The target was the COP-associated protein of Helicobacter pylori.

Target sequence: MKATFQVPSITCNHCVDKIEKFVGEIEGVSFIDVSVEKKSVVVEFDAPATQDLIKEALLDAGQEVV

Starting antibody Fv, numbered sequentially along each chain: VH: QVQLQQSGPRLVRPSQTLSLTCAISGDSISSRLVAWSWIRQSPSRGLEWLGRTYYSSSWRNDYAVSVKSRITVNPDTSRNQFTLQLNSVTPEDTALYYCARISLSSRDENGYYWGQGTLVTVSS VL: QSALTQPASVSGSPGQSITISCTGTSSDVGSEYPVTWYQQHPDKAPKVLLYYDSYRASGVSSRFSGSKSGNTASLTISGLQAEDQADYHCSSRANRNTYVFGGGTKLTVL

The predicted pose of the binder on its target:
């Protein structure tokens, strides 16, 4: 499964490291692409990961998610 | 610094199993967001990604369609290494085989490390 | 499946600039997957030059630059030097958790 999250709060490379740490801890995540330019996070994942768990991890990383 | 050291036989007969080992230093095979991968190179096909193993709550594998029926990539956590097994080889499997550490994060500057390469010849 | 298309060879004179293209499909480069560029000298393993389309790996000269538009990524080498004579490969993630490589480009510095 592939999901794209709009994350307008991404402003610098320090955000990237934290996002990857929090999202990468979710079971079933197999690819993470954080774009500072596009203010987006693309995640590829399988069960048990879900879009809701990924969104929660982004919020826990201190990000706004639309 | 991460280093990958390959070992294994350099000559394999047709129909047998090609088996290679990649030892990891400077990192753990269980590190998150990294895939332990096998890639081969031949004059006719160039670089060809074969498959990978990675840890995400359990060990997971992905294989190229072209070899999926014949390939196995196994981690060995106790020795911090991973292996390639390619069954039923033919002379078309003659290639320079590389192991590689490839990050699952697109922005990881240090996401790519390659072993030294092992030239494997498949012939009688 | 989805092989990336590179020119088989390019050439240039010392001091000139050259560009190597890497064209994929909507399943790889065109899905906005980041492109990685490798330099490979004879009898050596590939070495990363650029990652994430245009970011230089540590120790890589600013003479190497990258760009991407649509299904095509480009590596530009400015101020060609004799040491730049090598094979150049591109790669991208593709669908179904796979990776694809270009066919490689042999650069000759004349």
């Amino acid at each position: 499964m592939k999901a794209t999250f709009q994350v307008p709060s991404i402003t610098c490379n320090h955000c990237v490291d934290k996002i990857e740490k929090f999202v990468g801890e979710i079971e079933g995540v197999s690819f993470i692409d954080v774009s500072v330019e596009k203010k987006s996070v693309v995640v590829e994942f399988d069960a048990p990961a879900t879009q809701d768990l990924i969104k929660e991890a982004l919020l826990d990383a201190g990000q706004e998610v639309v | 610094q991460v280093q990958l050291q390959q070992s294994g036989p350099r000559l394999v007969r047709p129909s047998q199993t090609l088996s290679l080992t990649c030892a990891i230093s400077g990192d753990s095979i269980s590190s998150r967001l990294v895939a332990w991968s096998w890639i081969r190179q031949s004059p006719s096909r160039g670089l060809e990604w074969l498959g990978r193993t990675y840890y995400s709550s359990s060990w997971r594998n992905d294989y190229a369609v072209s070899v999926k029926s014949r390939i196995t990539v196994n981690p060995d956590t106790s020795r911090n290494q991973f292996t390639l097994q390619l069954n039923s080889v033919t002379p078309e499997d003659t290639a320079l085989y590389y192991c590689a550490r490839i990050s699952l994060s697109s922005r990881d500057e240090n996401g790519y490390y390659w072993g030294q390469g092992t030239l494997v010849t498949v012939s009688s | 499946q989805s092989a990336l298309t590179q020119p088989a060879s390019v050439s240039g004179s010392p001091g000139q600039s050259i560009t190597i293209s890497c064209t994929g499909t909507s399943s790889d480069v065109g899905s906005e997957y980041p492109v990685t560029w490798y330099q490979q000298h004879p009898d050596k393993a590939p070495k990363v030059l650029l990652y994430y389309d245009s970011y230089r790996a540590s120790g890589v000269s600013s003479r190497f630059s990258g760009s991407k538009s649509g299904n095509t990524a480009s590596l530009t080498i400015s101020g060609l030097q004799a040491e730049d004579q090598a094979d150049y490969h591109c790669s991208s993630r593709a669908n179904r958790n796979t990776y694809v490589f270009g066919g490689g480009t042999k650069l000759t510095v004349l």

All structures were computed, and every statement about binding rests on a prediction of the interface, not on a measurement.

The first trial changed light-chain serine 31 to aspartate in CDR-L1, where the serine only grazed target Lys2. The modelled interaction got weaker, so the starting antibody remained the working design. Although a carboxylate can pair with lysine, the aspartate could not be placed reliably, and the loss went unexplained.

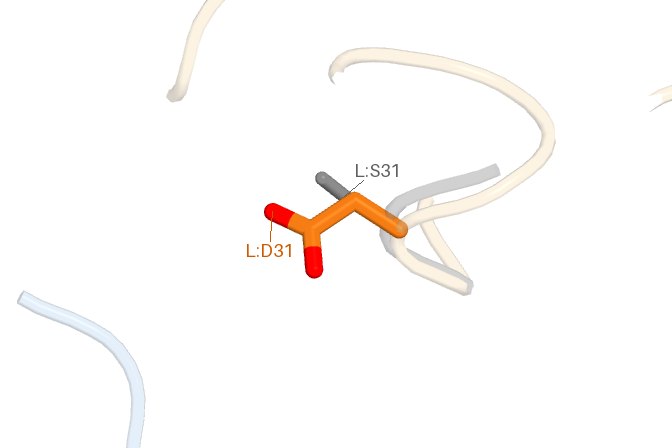
Light-chain serine 31 to aspartate, with the old binder overlaid on the new pose; old side chains are gray, new ones orange and target residues blue, though none is near enough to appear here. In every panel, a dashed line is a polar contact in that particular model; only those that persist from model to model count as bonds in the text.

Trial 2 changed heavy-chain serine 105 to alanine in CDR-H3, removing a hydroxyl that hydrogen-bonded to target Glu20. Predicted affinity was about the same, and the serine stayed. Alanine rested against Glu20 while several contacts shifted elsewhere, which suggested that the hydrogen bond was dispensable.

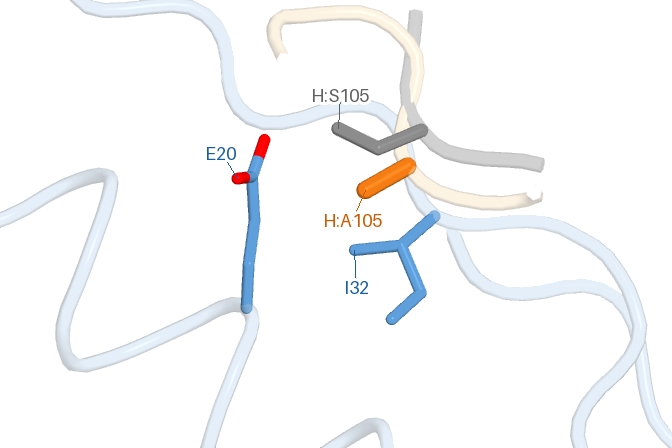
Heavy-chain serine 105 to alanine, with target Glu20 and Ile32.

Trial 3 changed heavy-chain serine 106 to tryptophan. This CDR-H3 serine lay against target Phe31 and Asp33, hydrogen-bonded to Asp33 and shared a backbone hydrogen bond with Ile32. Predicted affinity was lower, and the mutation was dropped. The new pose was uncertain, but an indole was probably too bulky where the two backbones ran so close.

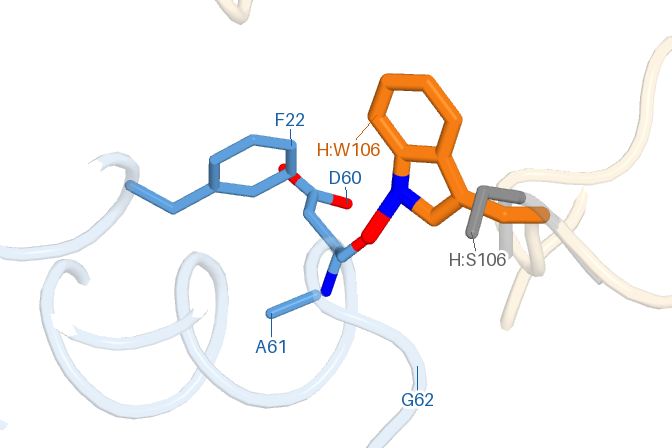
Heavy-chain serine 106 to tryptophan, old binder overlaid on the new pose, with target Phe22, Asp60, Ala61 and Gly62.

Trial 4 changed heavy-chain serine 106 to leucine, again removing the hydroxyl beside target Asp33. The modelled interaction weakened, and serine was retained. Leucine had no dependable placement. Together, the two substitutions suggested that this position needed a small side chain, a hydrogen-bond donor, or both.

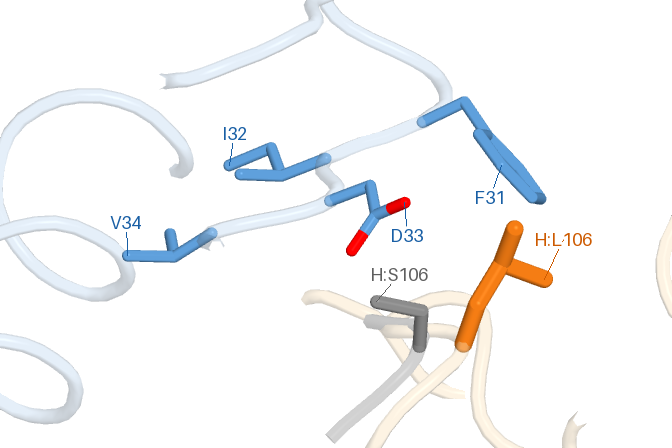
Heavy-chain serine 106 to leucine, with target Phe31, Ile32, Asp33 and Val34.

In CDR-H2, trial 5 changed heavy-chain serine 56 to tryptophan. The serine had made a hydrogen bond to the backbone of target Gly28. The variant had lower predicted affinity and was set aside. Its contacts could not be assigned with confidence, though the target loop may have left too little room for a double ring.

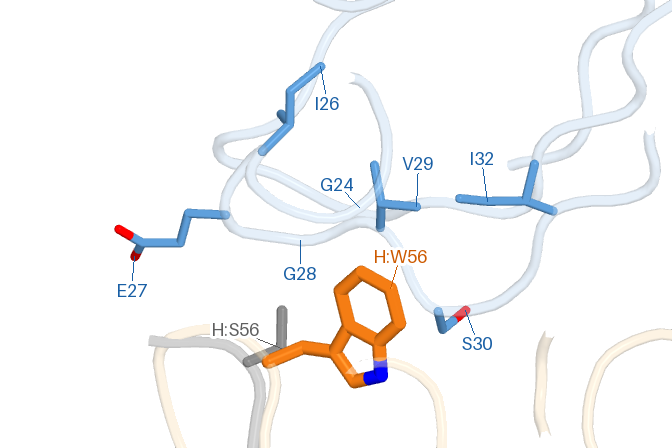
Heavy-chain serine 56 to tryptophan, with target Gly24, Ile26 through Ser30, and Ile32.

Trial 6 changed heavy-chain tyrosine 54 to phenylalanine, at a CDR-H2 position that leaned on target Ser30. The modelled interaction held roughly steady, and the working design kept tyrosine. Phenylalanine met Ser30 too, implying that the ring supplied this contact and the hydroxyl added little.

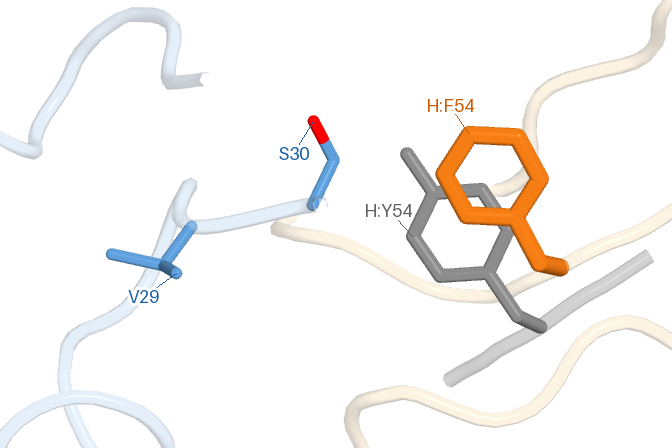
Heavy-chain tyrosine 54 to phenylalanine, with target Val29 and Ser30.

Trial 7 changed light-chain proline 34 to tyrosine in CDR-L1. The proline made only glancing contact with target Phe31 and Asp33. Predicted affinity hardly moved, and the mutation was not adopted. The tyrosine's position was uncertain, leaving no firm evidence that it had found an aromatic partner in Phe31.

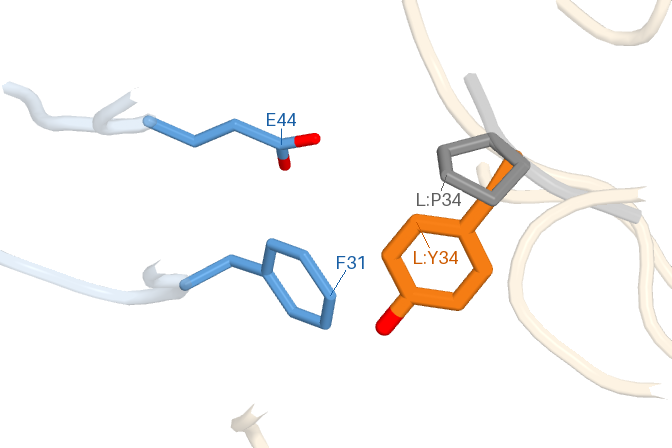
Light-chain proline 34 to tyrosine, old binder overlaid on the new pose, with target Phe31 and Glu44.

Trial 8 changed heavy-chain arginine 32 to lysine in CDR-H1, where the arginine lay along target Glu25 and formed a salt bridge with it. The modelled interaction got weaker, so arginine stayed. No reliable pose emerged. Since the charge was conserved, the difference may have lain in arginine's longer reach and its ability to donate hydrogen bonds in several directions.

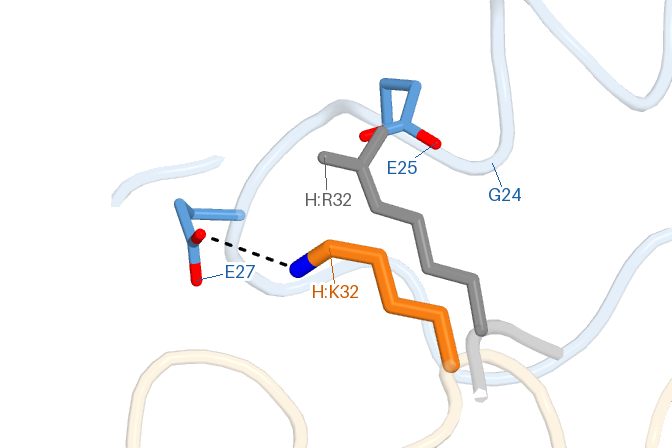
Heavy-chain arginine 32 to lysine, with target Gly24, Glu25 and Glu27.

Trial 9 changed heavy-chain serine 56 to tyrosine, replacing the side chain bonded to the backbone of target Gly28. Predicted affinity was lower, and the variant was discarded. Its geometry was unsettled, but a hydroxyl at the far end of a ring was unlikely to substitute for one held close to the main chain.

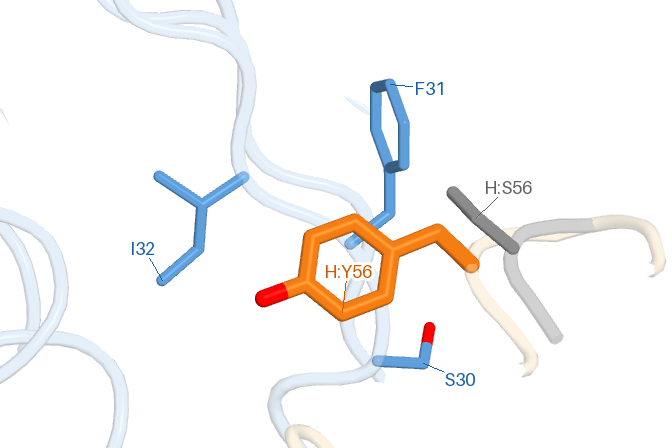
Heavy-chain serine 56 to tyrosine, old binder overlaid on the new pose, with target Ser30, Phe31 and Ile32.

Trial 10 changed heavy-chain serine 105 to histidine, exchanging the hydrogen-bond partner of target Glu20 for another potential donor. The result was a weaker modelled interaction, and the working design was left as it was. Histidine could not be located with confidence; its rigid, polar ring may have fitted poorly beside target Glu20 and Ile32.

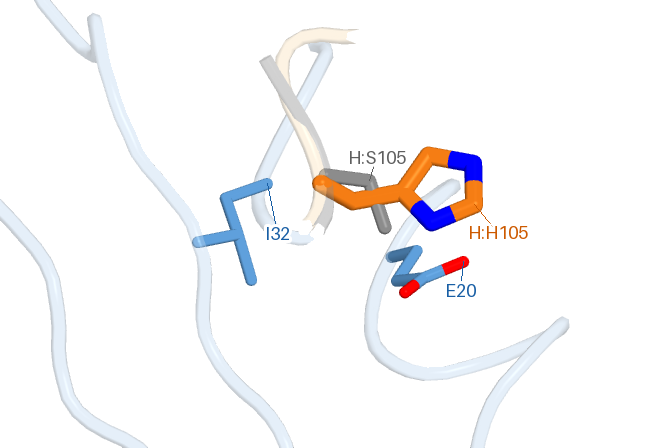
Heavy-chain serine 105 to histidine, with target Glu20 and Ile32.

Trial 11 changed heavy-chain serine 56 to threonine, adding a methyl group to the residue that hydrogen-bonded to target Gly28. The modelled interaction got stronger, and this variant became the working design. In place of that bond, threonine nestled against target Gly28 and Ser30. Elsewhere, heavy-chain Arg32 gained a salt bridge to target Glu27 and light-chain Arg96 a hydrogen bond to the backbone of target Met1, while some packing was lost, including that of heavy-chain Tyr54 on target Ser30. A small branch plausibly filled space that could not hold a ring, although the wider adjustments may also have contributed.

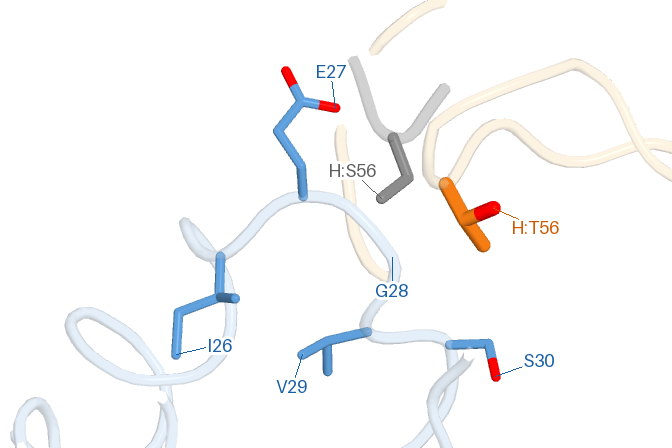
Heavy-chain serine 56 to threonine, with target Ile26 through Ser30.

Trial 12 changed heavy-chain leucine 33 to tyrosine. In the working design, this CDR-H1 leucine sat against target Gly24, Ser30 and Ile32. Predicted affinity was far lower, and leucine was kept. The variant gave no trustworthy pose, but the patch between the target's helix and strand probably suited a compact aliphatic group better than a long ring with a polar tip.

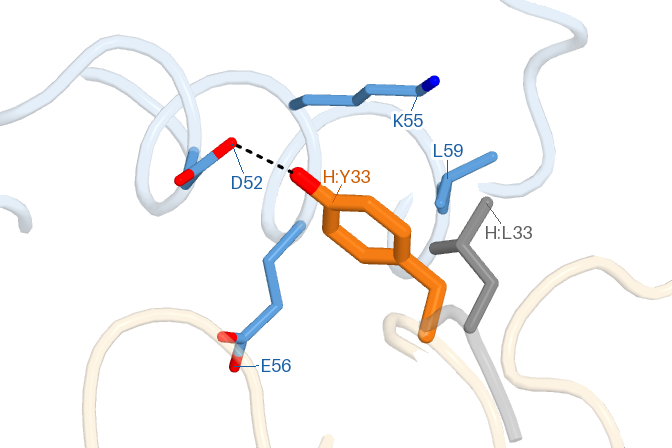
Heavy-chain leucine 33 to tyrosine, old binder overlaid on the new pose, with target Asp52, Lys55, Glu56 and Leu59.

Trial 13 changed heavy-chain threonine 56 to leucine, at the contact with target Gly28 and Ser30. The modelled interaction became much weaker, so threonine remained. Leucine's contacts were uncertain. Taken with tryptophan and tyrosine, it pointed to a size limit near that of threonine, perhaps combined with a preference for a hydroxyl close to the backbone.

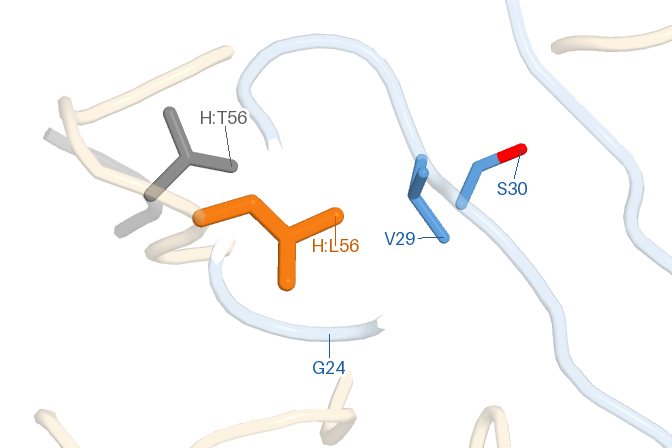
Heavy-chain threonine 56 to leucine, old binder overlaid on the new pose, with target Gly24, Val29 and Ser30.

Trial 14 changed heavy-chain leucine 104 to glycine in CDR-H3. The leucine touched target Ser30, and its backbone hydrogen-bonded to that of target Ile32. There was little change in predicted affinity, and the mutation was not carried forward. Glycine preserved the backbone bond, while heavy-chain Tyr54 regained contact with Ser30. The main chain therefore seemed to matter more here than the side chain.

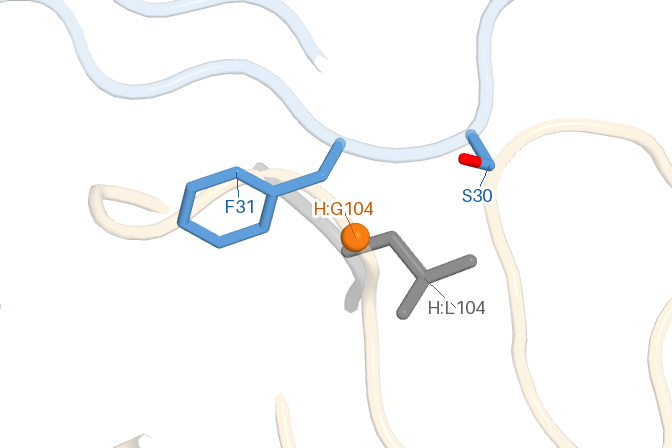
Heavy-chain leucine 104 to glycine, with target Ser30 and Phe31.

Trial 15 changed heavy-chain serine 105 to leucine, giving up the hydrogen bond to target Glu20. Predicted affinity was higher, and the mutation joined heavy-chain Thr56 in the working design. Leucine lay against both Glu20 and Ile32 of the target, although heavy-chain Arg32 lost its salt bridge to target Glu27. A flexible hydrocarbon could plausibly cover the isoleucine and the glutamate's nonpolar stem together. Alanine may have been too short for this and histidine too polar or rigid, though both were tried before Thr56 was present.

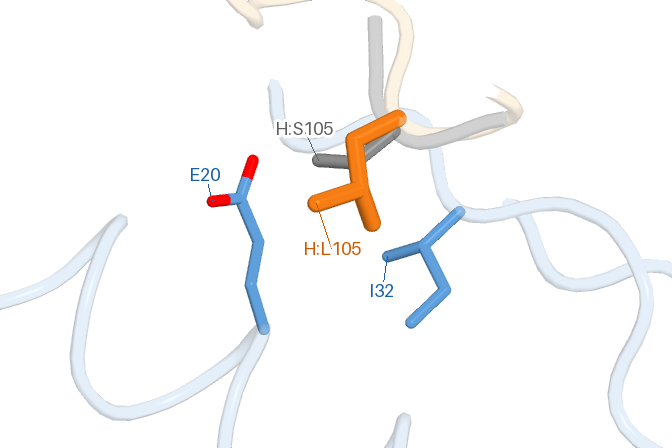
Heavy-chain serine 105 to leucine, with target Glu20 and Ile32.

Trial 16 changed heavy-chain arginine 60 to lysine in CDR-H2. In the working design, the arginine rested on target Asp46 and formed a salt bridge with it. The modelled interaction strengthened, and lysine was carried forward. It kept the salt bridge without the accompanying packing, so the contacts did not explain the gain. The same exchange had lowered predicted affinity at heavy-chain position 32, suggesting that the choice between these two cations depended on local geometry.

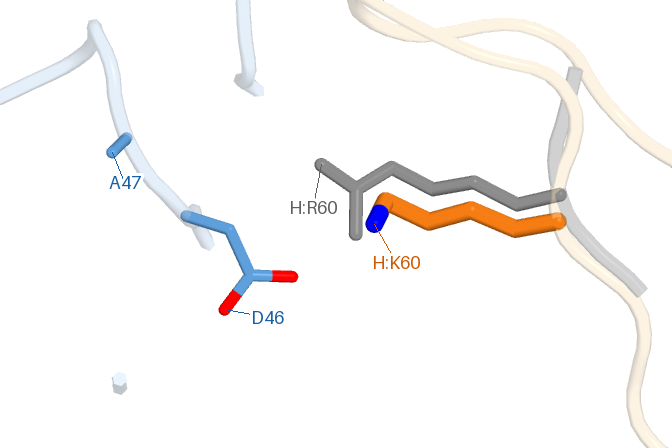
Heavy-chain arginine 60 to lysine, with target Asp46 and Ala47.

Trial 17 repeated heavy-chain leucine 104 to glycine, now with heavy-chain Leu105 and Lys60 present. Leu104 still touched target Ser30 and paired with the backbone of target Ile32. Predicted affinity was again essentially level, and leucine stayed. The backbone bond survived, and heavy-chain Tyr54 took over from Thr56 against Ser30, supporting the inference that a neighbor could make up for the missing side chain.

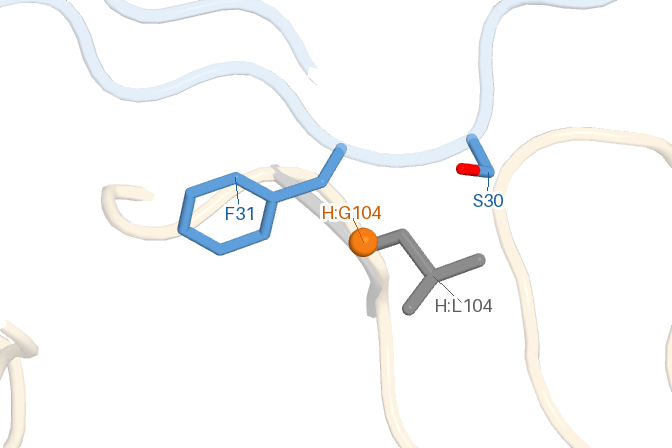
Heavy-chain leucine 104 to glycine in trial 17, with target Ser30 and Phe31.

Trial 18 changed light-chain arginine 93 to tyrosine in CDR-L3, where the arginine lay against target Phe31 and formed a salt bridge with target Glu44. The modelled interaction was about as strong as before, and arginine was retained. Tyrosine also met Phe31 and offered Glu44 a hydrogen bond, while light-chain Glu32 switched its salt bridge from target Lys2 to Lys38. A flat surface bearing a donor appeared sufficient here, even without a charge.

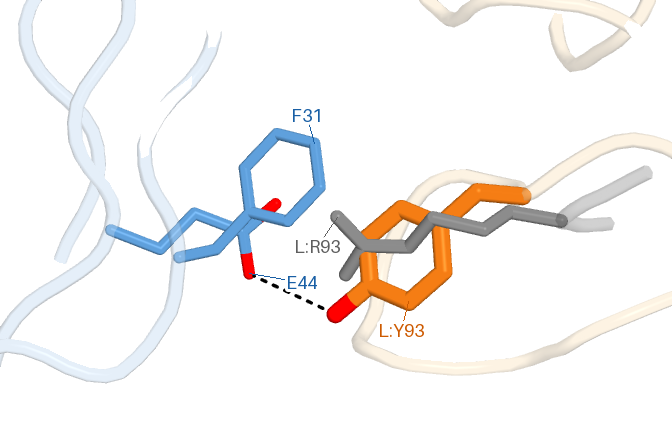
Light-chain arginine 93 to tyrosine, with target Phe31 and Glu44.

The best design overall came from trial 16 and carried three heavy-chain mutations: serine 56 to threonine, arginine 60 to lysine and serine 105 to leucine. Its predicted affinity was far higher than that of the starting antibody, although its interface was modelled with only moderate confidence.

Final sequence: VH: QVQLQQSGPRLVRPSQTLSLTCAISGDSISSRLVAWSWIRQSPSRGLEWLGRTYYTSSWKNDYAVSVKSRITVNPDTSRNQFTLQLNSVTPEDTALYYCARISLLSRDENGYYWGQGTLVTVSS VL: QSALTQPASVSGSPGQSITISCTGTSSDVGSEYPVTWYQQHPDKAPKVLLYYDSYRASGVSSRFSGSKSGNTASLTISGLQAEDQADYHCSSRANRNTYVFGGGTKLTVL

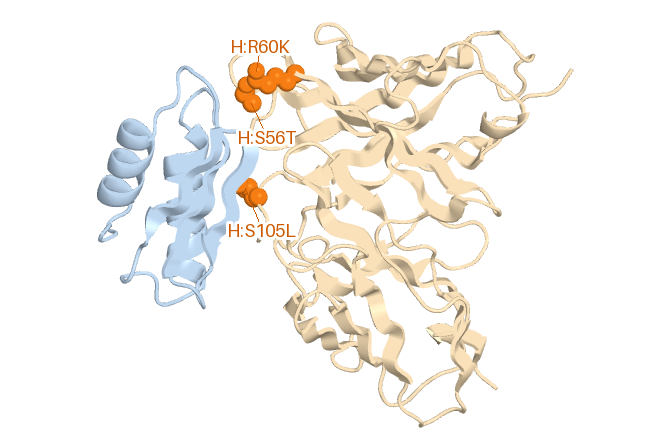
The whole final complex, with the target pale blue, the binder pale orange and the side chains that differ from the start as orange spheres.

The predictions favored a binder built around the target strand from Ser30 to Val34. Heavy-chain residues 104 and 106 made backbone hydrogen bonds to target Ile32. The side chain at 104 was dispensable, whereas 106 did best as a small serine bonded to target Asp33. Leucines at heavy-chain positions 33 and 105 supplied aliphatic packing around target Ile32, and a compact threonine at heavy-chain 56 suited the surface at target Gly28 and Ser30.

Around this center, the models placed basic side chains near the target's acidic groups and backbone carbonyls. Arginine was preferred at heavy-chain 32, where it finally bonded to the backbone of target Gly24 and Ile26, and lysine at heavy-chain 60, opposite target Asp46. Either arginine or tyrosine served at light-chain 93, against target Phe31 and Glu44. Heavy-chain Ser57 and Arg107 and light-chain Glu32, Tyr52 and Arg96 also made contacts but were never varied. The substitutions that the predictions argued against were aspartate at light-chain 31 and, in the heavy chain, lysine at 32, tyrosine at 33, histidine at 105, and leucine or aromatic bulk at 56 and 106.